Mutating an antibody Fv against an Alteromonas DUF3718 protein

The target is a DUF3718 domain-containing protein from Alteromonas. Its site is mostly helical, with a hydrophobic patch among charged, largely basic side chains.

Target sequence: MNYFKLAGVIAALSVSSQIKAQDIQFVAADNSQETKLCVSAVNNELDTMKGQLFRMGMGDAVRRNVNRITCNDMSVAKFAHKYRAQDTFVYLNNRSAYGNKAKPSVTINDLAQTNSSDEPIIVYVSSAR

Starting Fv: VH: QVQLQESGPGLVKPSETLSLTCTVSGFISKKDLWHWVRQAPGKGLEWLGVIVANGITKYNTPFTSRLTISVDTSKNQFSLKLSSVTAADTAVYYCARGIAPYFDHWGQGTLVTVSS VL: EIVLTQSPDFQSVTPKEKVTITCRASQSVDDDLHWYQQKPDQSPKLLIKHASTLLSGIPSRFSGSGSGTDFTLTINSLEAEDAATYYCQQWDSGPLTFGQGTKLEIK

In silico complex, binder last:
């Protein structure tokens, strides 16, 4: 049985389907407000993410920032979807323009344990906009 | 576990400045949103404005010319000043906290009466 | 500015009855609608966030539903301690706003 590592999005990811859940650690590549948004989104931290979005425009730019910011070359909604951050995904996707939406789907087979050790897979998170 | 306590004069004369302080038990985090909300006797809740730890504010539209919210993180306090008050500013004033823009912690409120 | 209109303004209710309170937003707020309870002479307390998420420690007789413009707070089997004023509150765009409140009294 071949194992594939789940690696950071900046680097090409190799994944395989597996029964075991893999611990993933998301590490901010910088201290920007955009990267903080990306990290809170992918960690499924809904309240923290909503607070971050609020502060980035004091409530006036939430939908604009959801659509302008990318996380590891994906829209914020697609980034949350890729890593199964369901609560943040739903929030972000509902506020995303058509091209930034991800289709809701079962993605269990898209993630696989690529390492049998207890060490987490590190995904570095960077943002643009 | 976070506790909020309003303090300040309970009586203010018309045309003067209403000044209140909210003291926060514990730590003022960069993630926190610190709000002022008021409630006139027998009336509903009215949002006044919000401040974050770095001093950035947003005020409700009717108050933009009269309201100042400030923060002193070294004292774990944030403050309200409302200038040129009238009897319409008589209310219970609450300070409140949220990580997102809803209020998960409230002070007990302080009545401020505007009267000669 | 998004206006939140609650209905009814006032309701006198019998214990153990089901109570329904509505909140209508002047434009869509998606799921960014929150409910507070304010008992007489007390500060408001958050009951429900994001339309339907019940906060820890809130009795399960409280529930919320809705999205977009039409929202409902339901109290299944009202208890005497539920006599209070209930407010909806939104954050989606513009300034934060509250509904005008719904006062519940016990018959």
């Amino acid at each position: 049985m071949n194992y594939f590592k789940l690696a950071g999005v900046i680097a090409a990811l190799s994944v395989s389907s597996q029964i075991k859940a893999q611990d993933i650690q998301f590490v901010a590549a910088d201290n920007s407000q955009e990267t903080k948004l990306c990290v809170s989104a992918v960690n499924n931290e809904l309240d923290t993410m909503k607070g971050q979005l609020f502060r980035m425009g004091m409530g006036d730019a939430v939908r604009r920032n959801v659509n302008r910011i990318t996380c590891n070359d994906m829209s914020v909604a697609k980034f949350a979807h890729k890593y199964r951050a369901q609560d943040t995904f739903v929030y972000l996707n509902n506020r995303s323009a058509y091209g930034n939406k991800a289709k809701p789907s079962v993605t269990i087979n898209d993630l696989a344990q690529t390492n049998s050790s207890d060490e987490p897979i590190i995904v570095y998170v960077s943002s643009a906009r | 576990q976070v506790q909020l306590q309003e303090s300040g004069p309970g009586l203010v004369k018309p045309s003067e400045t209403l000044s209140l302080t909210c003291t926060v038990s514990g730590f003022i985090s960069k993630k926190d949103l610190w709000h002022w909300v008021r409630q006139a006797p027998g009336k509903g809740l009215e949002w006044l404005g919000v401040i974050v730890a770095n001093g950035i504010t947003k005020y409700n539209t009717p108050f933009t010319s009269r309201l100042t919210i400030s923060v002193d993180t070294s004292k774990n306090q944030f403050s309200l000043k409302l200038s040129s008050v009238t009897a319409a500013d008589t209310a219970v004033y609450y300070c409140a906290r949220g990580i997102a823009p809803y209020f998960d912690h409230w002070g007990q409120g302080t009545l401020v009466t505007v009267s000669s | 500015e998004i206006v939140l209109t609650q209905s009814p303004d006032f309701q006198s209710v019998t214990p153990k009855e089901k109570v329904t309170i509505t909140c209508r937003a002047s434009q869509s707020v998606d799921d960014d609608l929150h409910w507070y309870q304010q008992k007489p002479d007390q500060s408001p307390k958050l009951l429900i966030k994001h339309a339907s998420t019940l906060l820890s420690g809130i009795p399960s007789r409280f529930s919320g539903s809705g999205s977009g413009t039409d929202f409902t707070l339901t109290i299944n089997s009202l208890e005497a301690e539920d006599a209070a004023t209930y407010y909806c509150q939104q954050w989606d765009s513009g300034p934060l706003t509250f509904g005008q409140g719904t006062k519940l009294e016990i018959k």

All structures and binding effects described here come from computation, and none has been measured. Numbering is sequential along each chain, not an antibody scheme.

In the starting model, target F54 and M58 meet mostly hydrophobic binder residues. Light-chain aspartates pair with target K50, R63 and R95, while heavy-chain Y102 and light-chain K49 engage target D47. Each step mutates the incumbent, the best design so far, and is compared with it.

Step 1, heavy-chain P101→L, is predicted to impair binding. This CDR-H3 proline only grazes target K50, and the variant cannot be placed reliably, so contacts do not explain the loss. The proline stays.

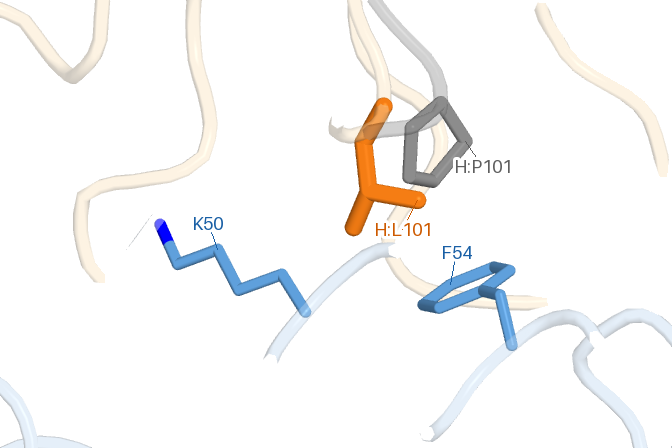
Heavy-chain P101→L near target K50 and F54, with the old side chain gray, the new one orange and target residues blue. In every panel, a dashed line is a polar contact in that particular model; a bond that most other predictions lack is treated as absent in the text.

Step 2, heavy-chain K30→Q/P101→L, is predicted to be harmless but no better, and is not kept. In CDR-H1, glutamine removes a positive charge near target K36 and brushes target R55. The leucine rests on target F54, while light-chain D30 loses its salt bridge to target R63 and its packing on target R95. Given step 1, relieving the repulsion may offset the leucine's cost.

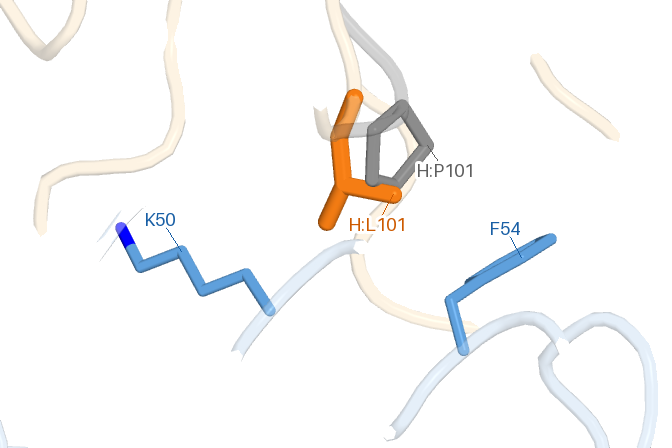
Heavy-chain P101→L with target K50 and F54.

Step 3 makes heavy-chain K31→Y/Y102→N, and the variant is expected to be a much weaker binder. Heavy-chain K31 has a backbone hydrogen bond with target R55, and heavy-chain Y102 both packs against and hydrogen-bonds to target D47. Asparagine may be too short to do the same, but the discarded pair gives no dependable model to check.

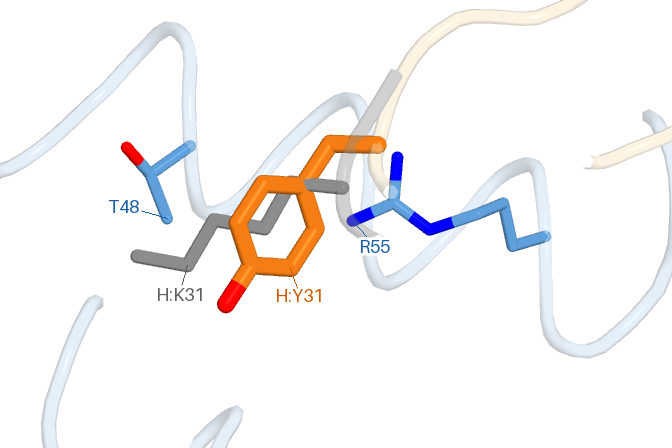
Heavy-chain K31→Y beside target T48 and R55.

Step 4, heavy-chain A100→P/light-chain W91→F, is computed to be strongly unfavorable and is dropped. The CDR-H3 alanine lies lightly against target D47, K50 and G51, and the CDR-L3 tryptophan covers target F54. The new arrangement is uncertain: proline could distort the loop, or the smaller ring could pack less well.

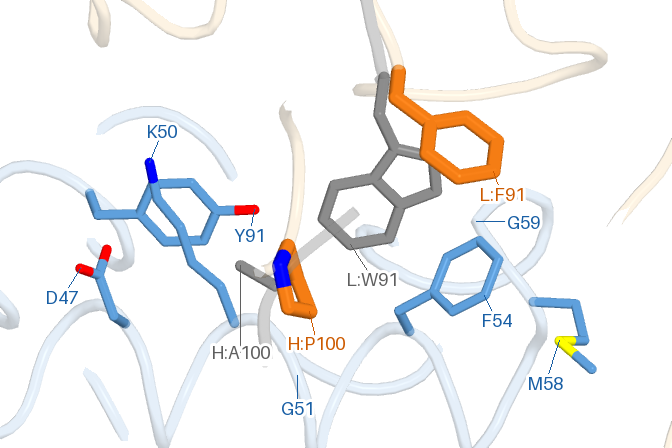
Heavy-chain A100→P/light-chain W91→F amid target residues including D47, K50, G51 and F54.

In step 5, heavy-chain L33→M/light-chain D92→Y is predicted to be harmful, so the incumbent stands. The CDR-H1 leucine packs against target F54 and R55, and the CDR-L3 aspartate forms salt bridges with target R63 and R95. Neither replacement can be located with confidence, though tyrosine cannot supply the missing charge.

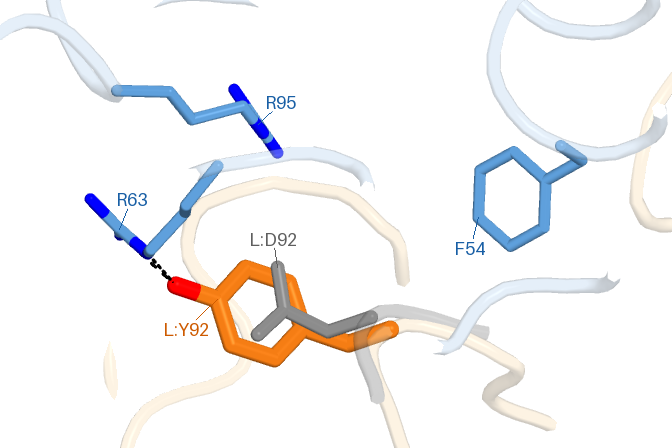
Light-chain D92→Y with target F54, R63 and R95.

Step 6 takes light-chain D92→Y alone, which is predicted to impair binding severely and is also rejected. Again no trustworthy complex emerges, but losing the acidic partner of target R63 and R95 is the likely cause. The milder loss in step 5 hints that the methionine compensates somewhat, for reasons the contacts leave open.

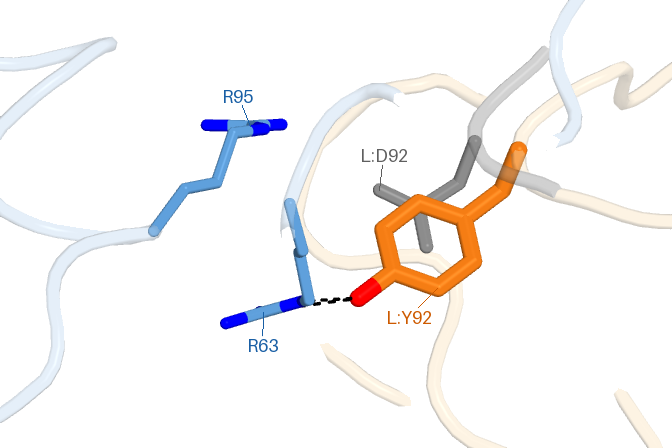
Light-chain D92→Y facing target R63 and R95.

Step 7, light-chain D30→Y, is predicted to improve binding and becomes the incumbent. This CDR-L1 aspartate also pairs with target R63 and R95. Tyrosine gives up those salt bridges, keeps the packing against target R95 and extends it to target N94. With light-chain D92 still supplying charge, a broad ring is probably worth more here than another carboxylate.

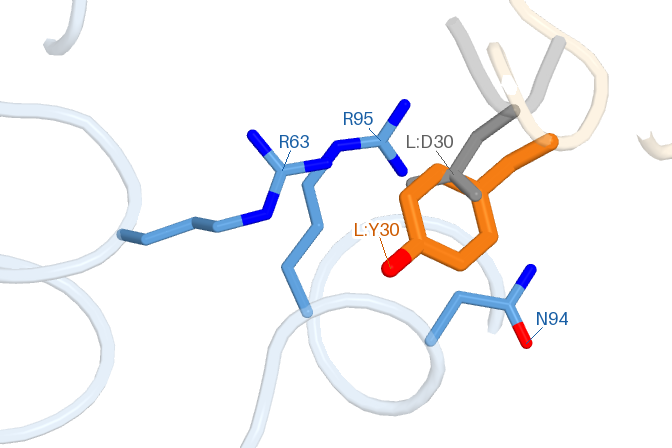
Light-chain D30→Y with target R63, N94 and R95.

Step 8, light-chain D31→S, is computed to be neutral and is not retained. Although this aspartate pairs with target R95 in the starting model, in the incumbent it merely skims target V90, and serine makes no lasting contact. Packing shifts elsewhere around target F54, M58 and Y91, with no apparent net effect.

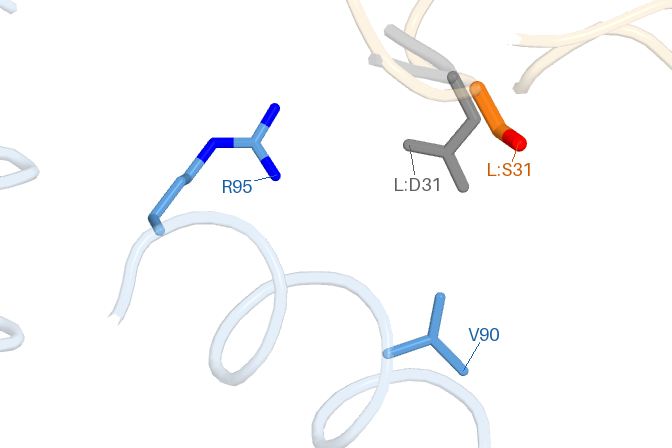
Light-chain D31→S near target V90 and R95.

With heavy-chain K30→D/P101→G, the step 9 variant is expected to be a stronger binder, and both mutations carry forward. The aspartate, like the lysine, only brushes target R55. The proline, by now packed against target K50, gives way to a glycine that scarcely reaches target F54. Neighboring heavy-chain A100 gains packing and a backbone hydrogen bond with target K50, although the salt bridge from heavy-chain K58 to target D60 is among the contacts lost. Glycine may let the loop settle, and aspartate may suit the basic surface, but their contributions cannot be separated.

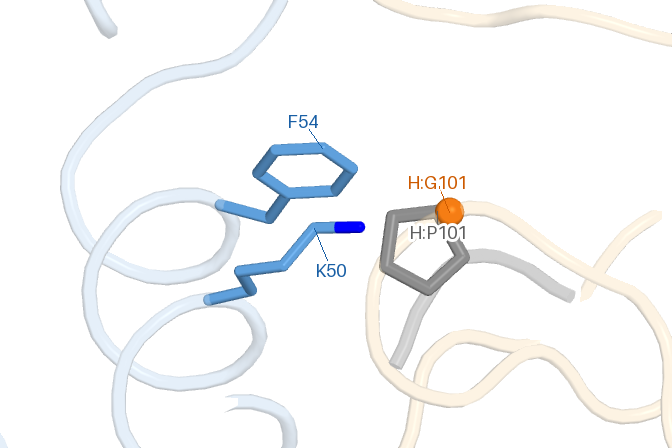
Heavy-chain P101→G beside target K50 and F54.

Step 10, light-chain V29→I, leaves predicted binding about the same, and the valine stays. Either side chain makes only glancing contact with target R95, so the extra carbon seems to add little.

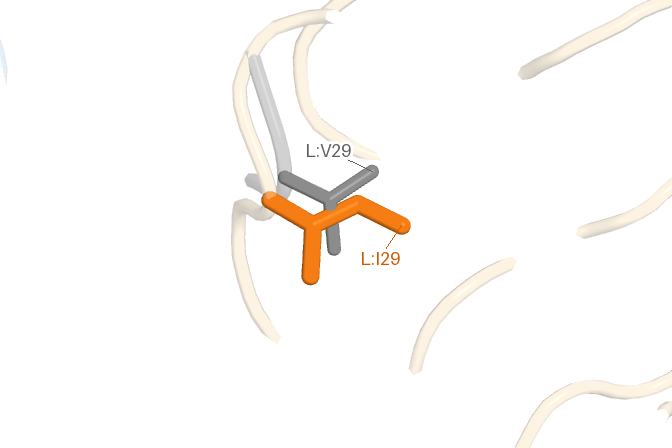
Light-chain V29→I, with no target residue close enough to draw.

Step 11, heavy-chain I56→K/D104→E, is computed to be favorable and gives a new incumbent. In CDR-H2, lysine packs against target M58 as isoleucine does, presumably through its aliphatic stem. In CDR-H3, the aspartate has no stable target contact, whereas glutamate approaches the like charge of target D47, hardly an obvious benefit. The gain may be indirect: heavy-chain V50 and K58 now lie against target F54, and the latter regains its salt bridge to target D60, while some packing on target M58 is lost. Neither mutation can be credited alone.

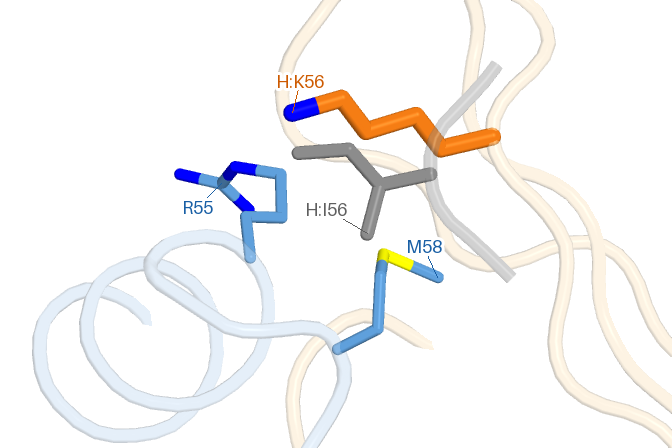
Heavy-chain I56→K with target R55 and M58.

Step 12, heavy-chain V50→K/light-chain K49→W, is predicted to be very harmful and is discarded. The valine sits on target F54, and the framework lysine forms a salt bridge with target D47. The variant has no reliable placement, but putting charge against a hydrophobic patch and removing an ion pair are both plausible costs.

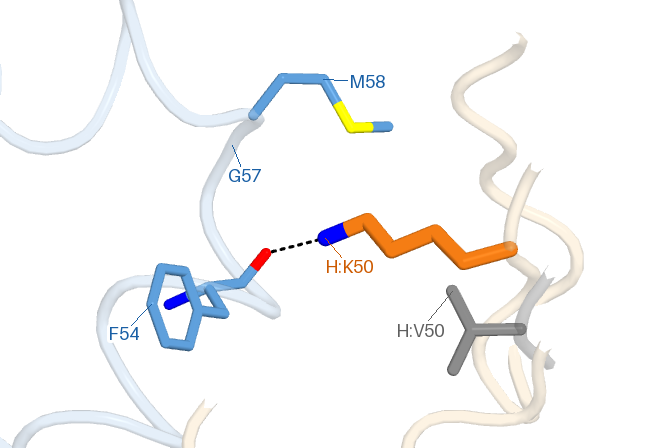
Heavy-chain V50→K near target F54, G57 and M58.

In step 13, heavy-chain Y102→A/light-chain W91→F is predicted to impair binding greatly, leaving the incumbent in place. Alanine loses the tyrosine's hydrogen bond and packing with target D47, whereas phenylalanine still meets target F54. New contacts, including a salt bridge from light-chain D31 to target R95, do not compensate. The lost tyrosine looks the likelier cause, but the phenylalanine also appears in the poor step 4 variant and cannot be cleared.

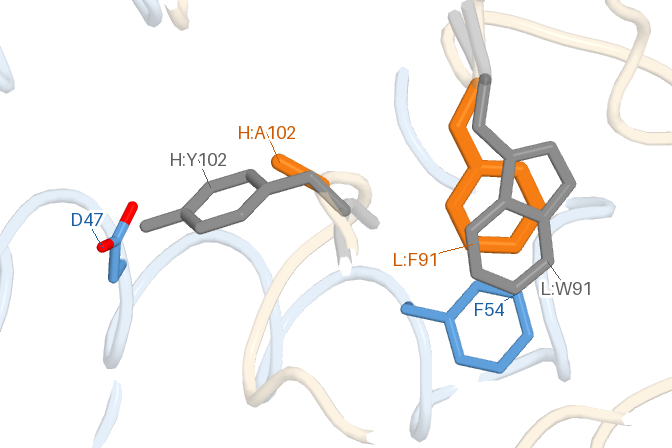
Heavy-chain Y102→A/light-chain W91→F with target D47 and F54.

Step 14 makes heavy-chain L33→R/light-chain D32→Q, which is expected to give a far weaker binder and is rejected. Arginine replaces a leucine resting on target F54, and glutamine removes the charge paired with target K50. Either could plausibly hurt, but the variant's own contacts are unresolved.

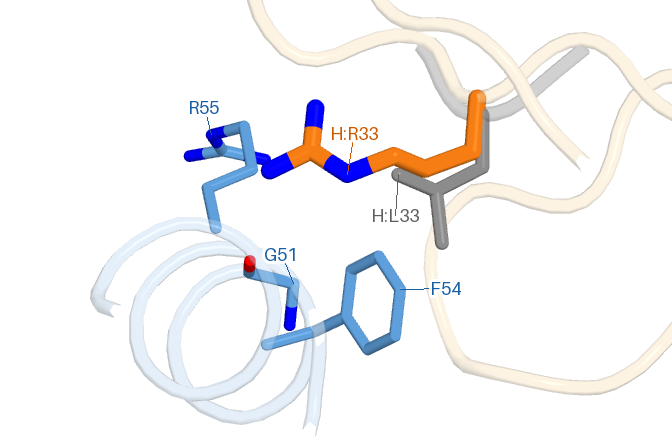
Heavy-chain L33→R, laid onto the earlier design's pose, with target G51, F54 and R55.

Step 15, light-chain D92→W, is computed to be highly unfavorable, so the aspartate stays. Tryptophan lies against target R95 but forfeits the salt bridges to it and to target R63. Heavy-chain L33, V50 and K58 also lose their packing on target F54. Together with step 6, this suggests that aromatic bulk cannot replace the small acidic residue here.

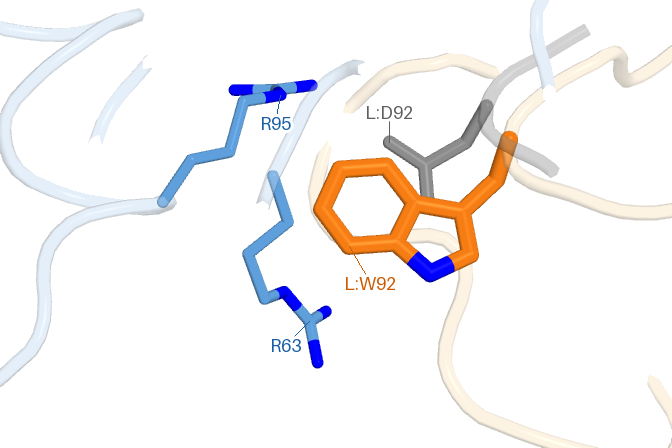
Light-chain D92→W facing target R63 and R95.

Step 16, heavy-chain K56→I/A100→N, is predicted to be markedly harmful and is not adopted. The lysine contacts target M58, and the alanine fits against target D47 and K50, with a backbone hydrogen bond to the latter. The variant's binding geometry is uncertain. Since isoleucine is accommodated in earlier designs, crowding by asparagine is a reasonable suspicion, though the reversion may also cost something.

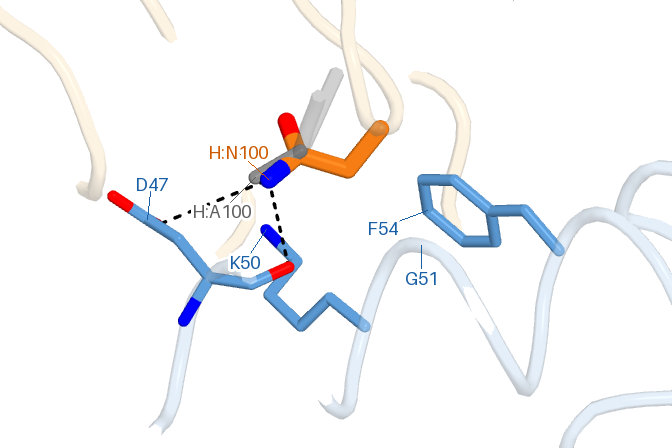
Heavy-chain A100→N among target D47, K50, G51 and F54.

The best design is the step 11 incumbent, which is expected to be a much stronger binder than the start and has a confidently modelled interface. It carries heavy-chain K30→D/I56→K/P101→G/D104→E and light-chain D30→Y.

Final Fv: VH: QVQLQESGPGLVKPSETLSLTCTVSGFISDKDLWHWVRQAPGKGLEWLGVIVANGKTKYNTPFTSRLTISVDTSKNQFSLKLSSVTAADTAVYYCARGIAGYFEHWGQGTLVTVSS VL: EIVLTQSPDFQSVTPKEKVTITCRASQSVYDDLHWYQQKPDQSPKLLIKHASTLLSGIPSRFSGSGSGTDFTLTINSLEAEDAATYYCQQWDSGPLTFGQGTKLEIK

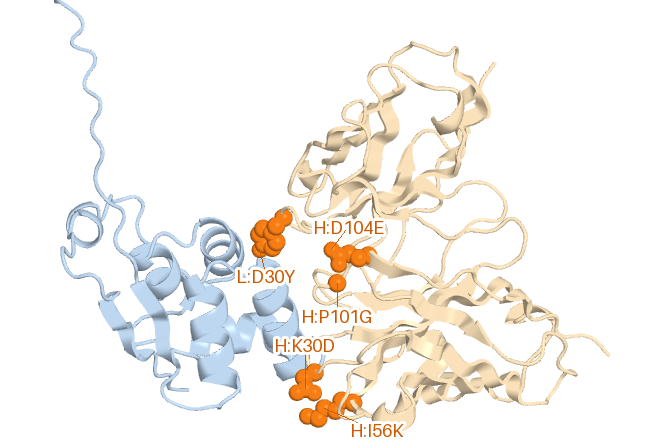
The final complex, with the target pale blue, the binder pale orange and side chains that differ from the start as orange spheres.

Against this target, the predictions favor hydrophobic packing bordered by matched charges. Target F54 is covered by heavy-chain L33 and V50 and light-chain W91, and target M58 by heavy-chain V52 and K56. Target R63 and R95 call for an acid at light-chain 92, while a tyrosine at light-chain 30 packs on target N94 and R95 and hydrogen-bonds to the former's backbone. These two light-chain preferences are the best supported, because single mutations isolate them.

More tentatively, the predictions favor heavy-chain Y102 and light-chain K49 against target D47, light-chain D32 against target K50, and small residues at heavy-chain 100 and 101. They argue against aromatics at light-chain 92 and, from paired mutations only, against positive charge at heavy-chain 33 or 50, or shrinking the aromatic residues at heavy-chain 102 and light-chain 91.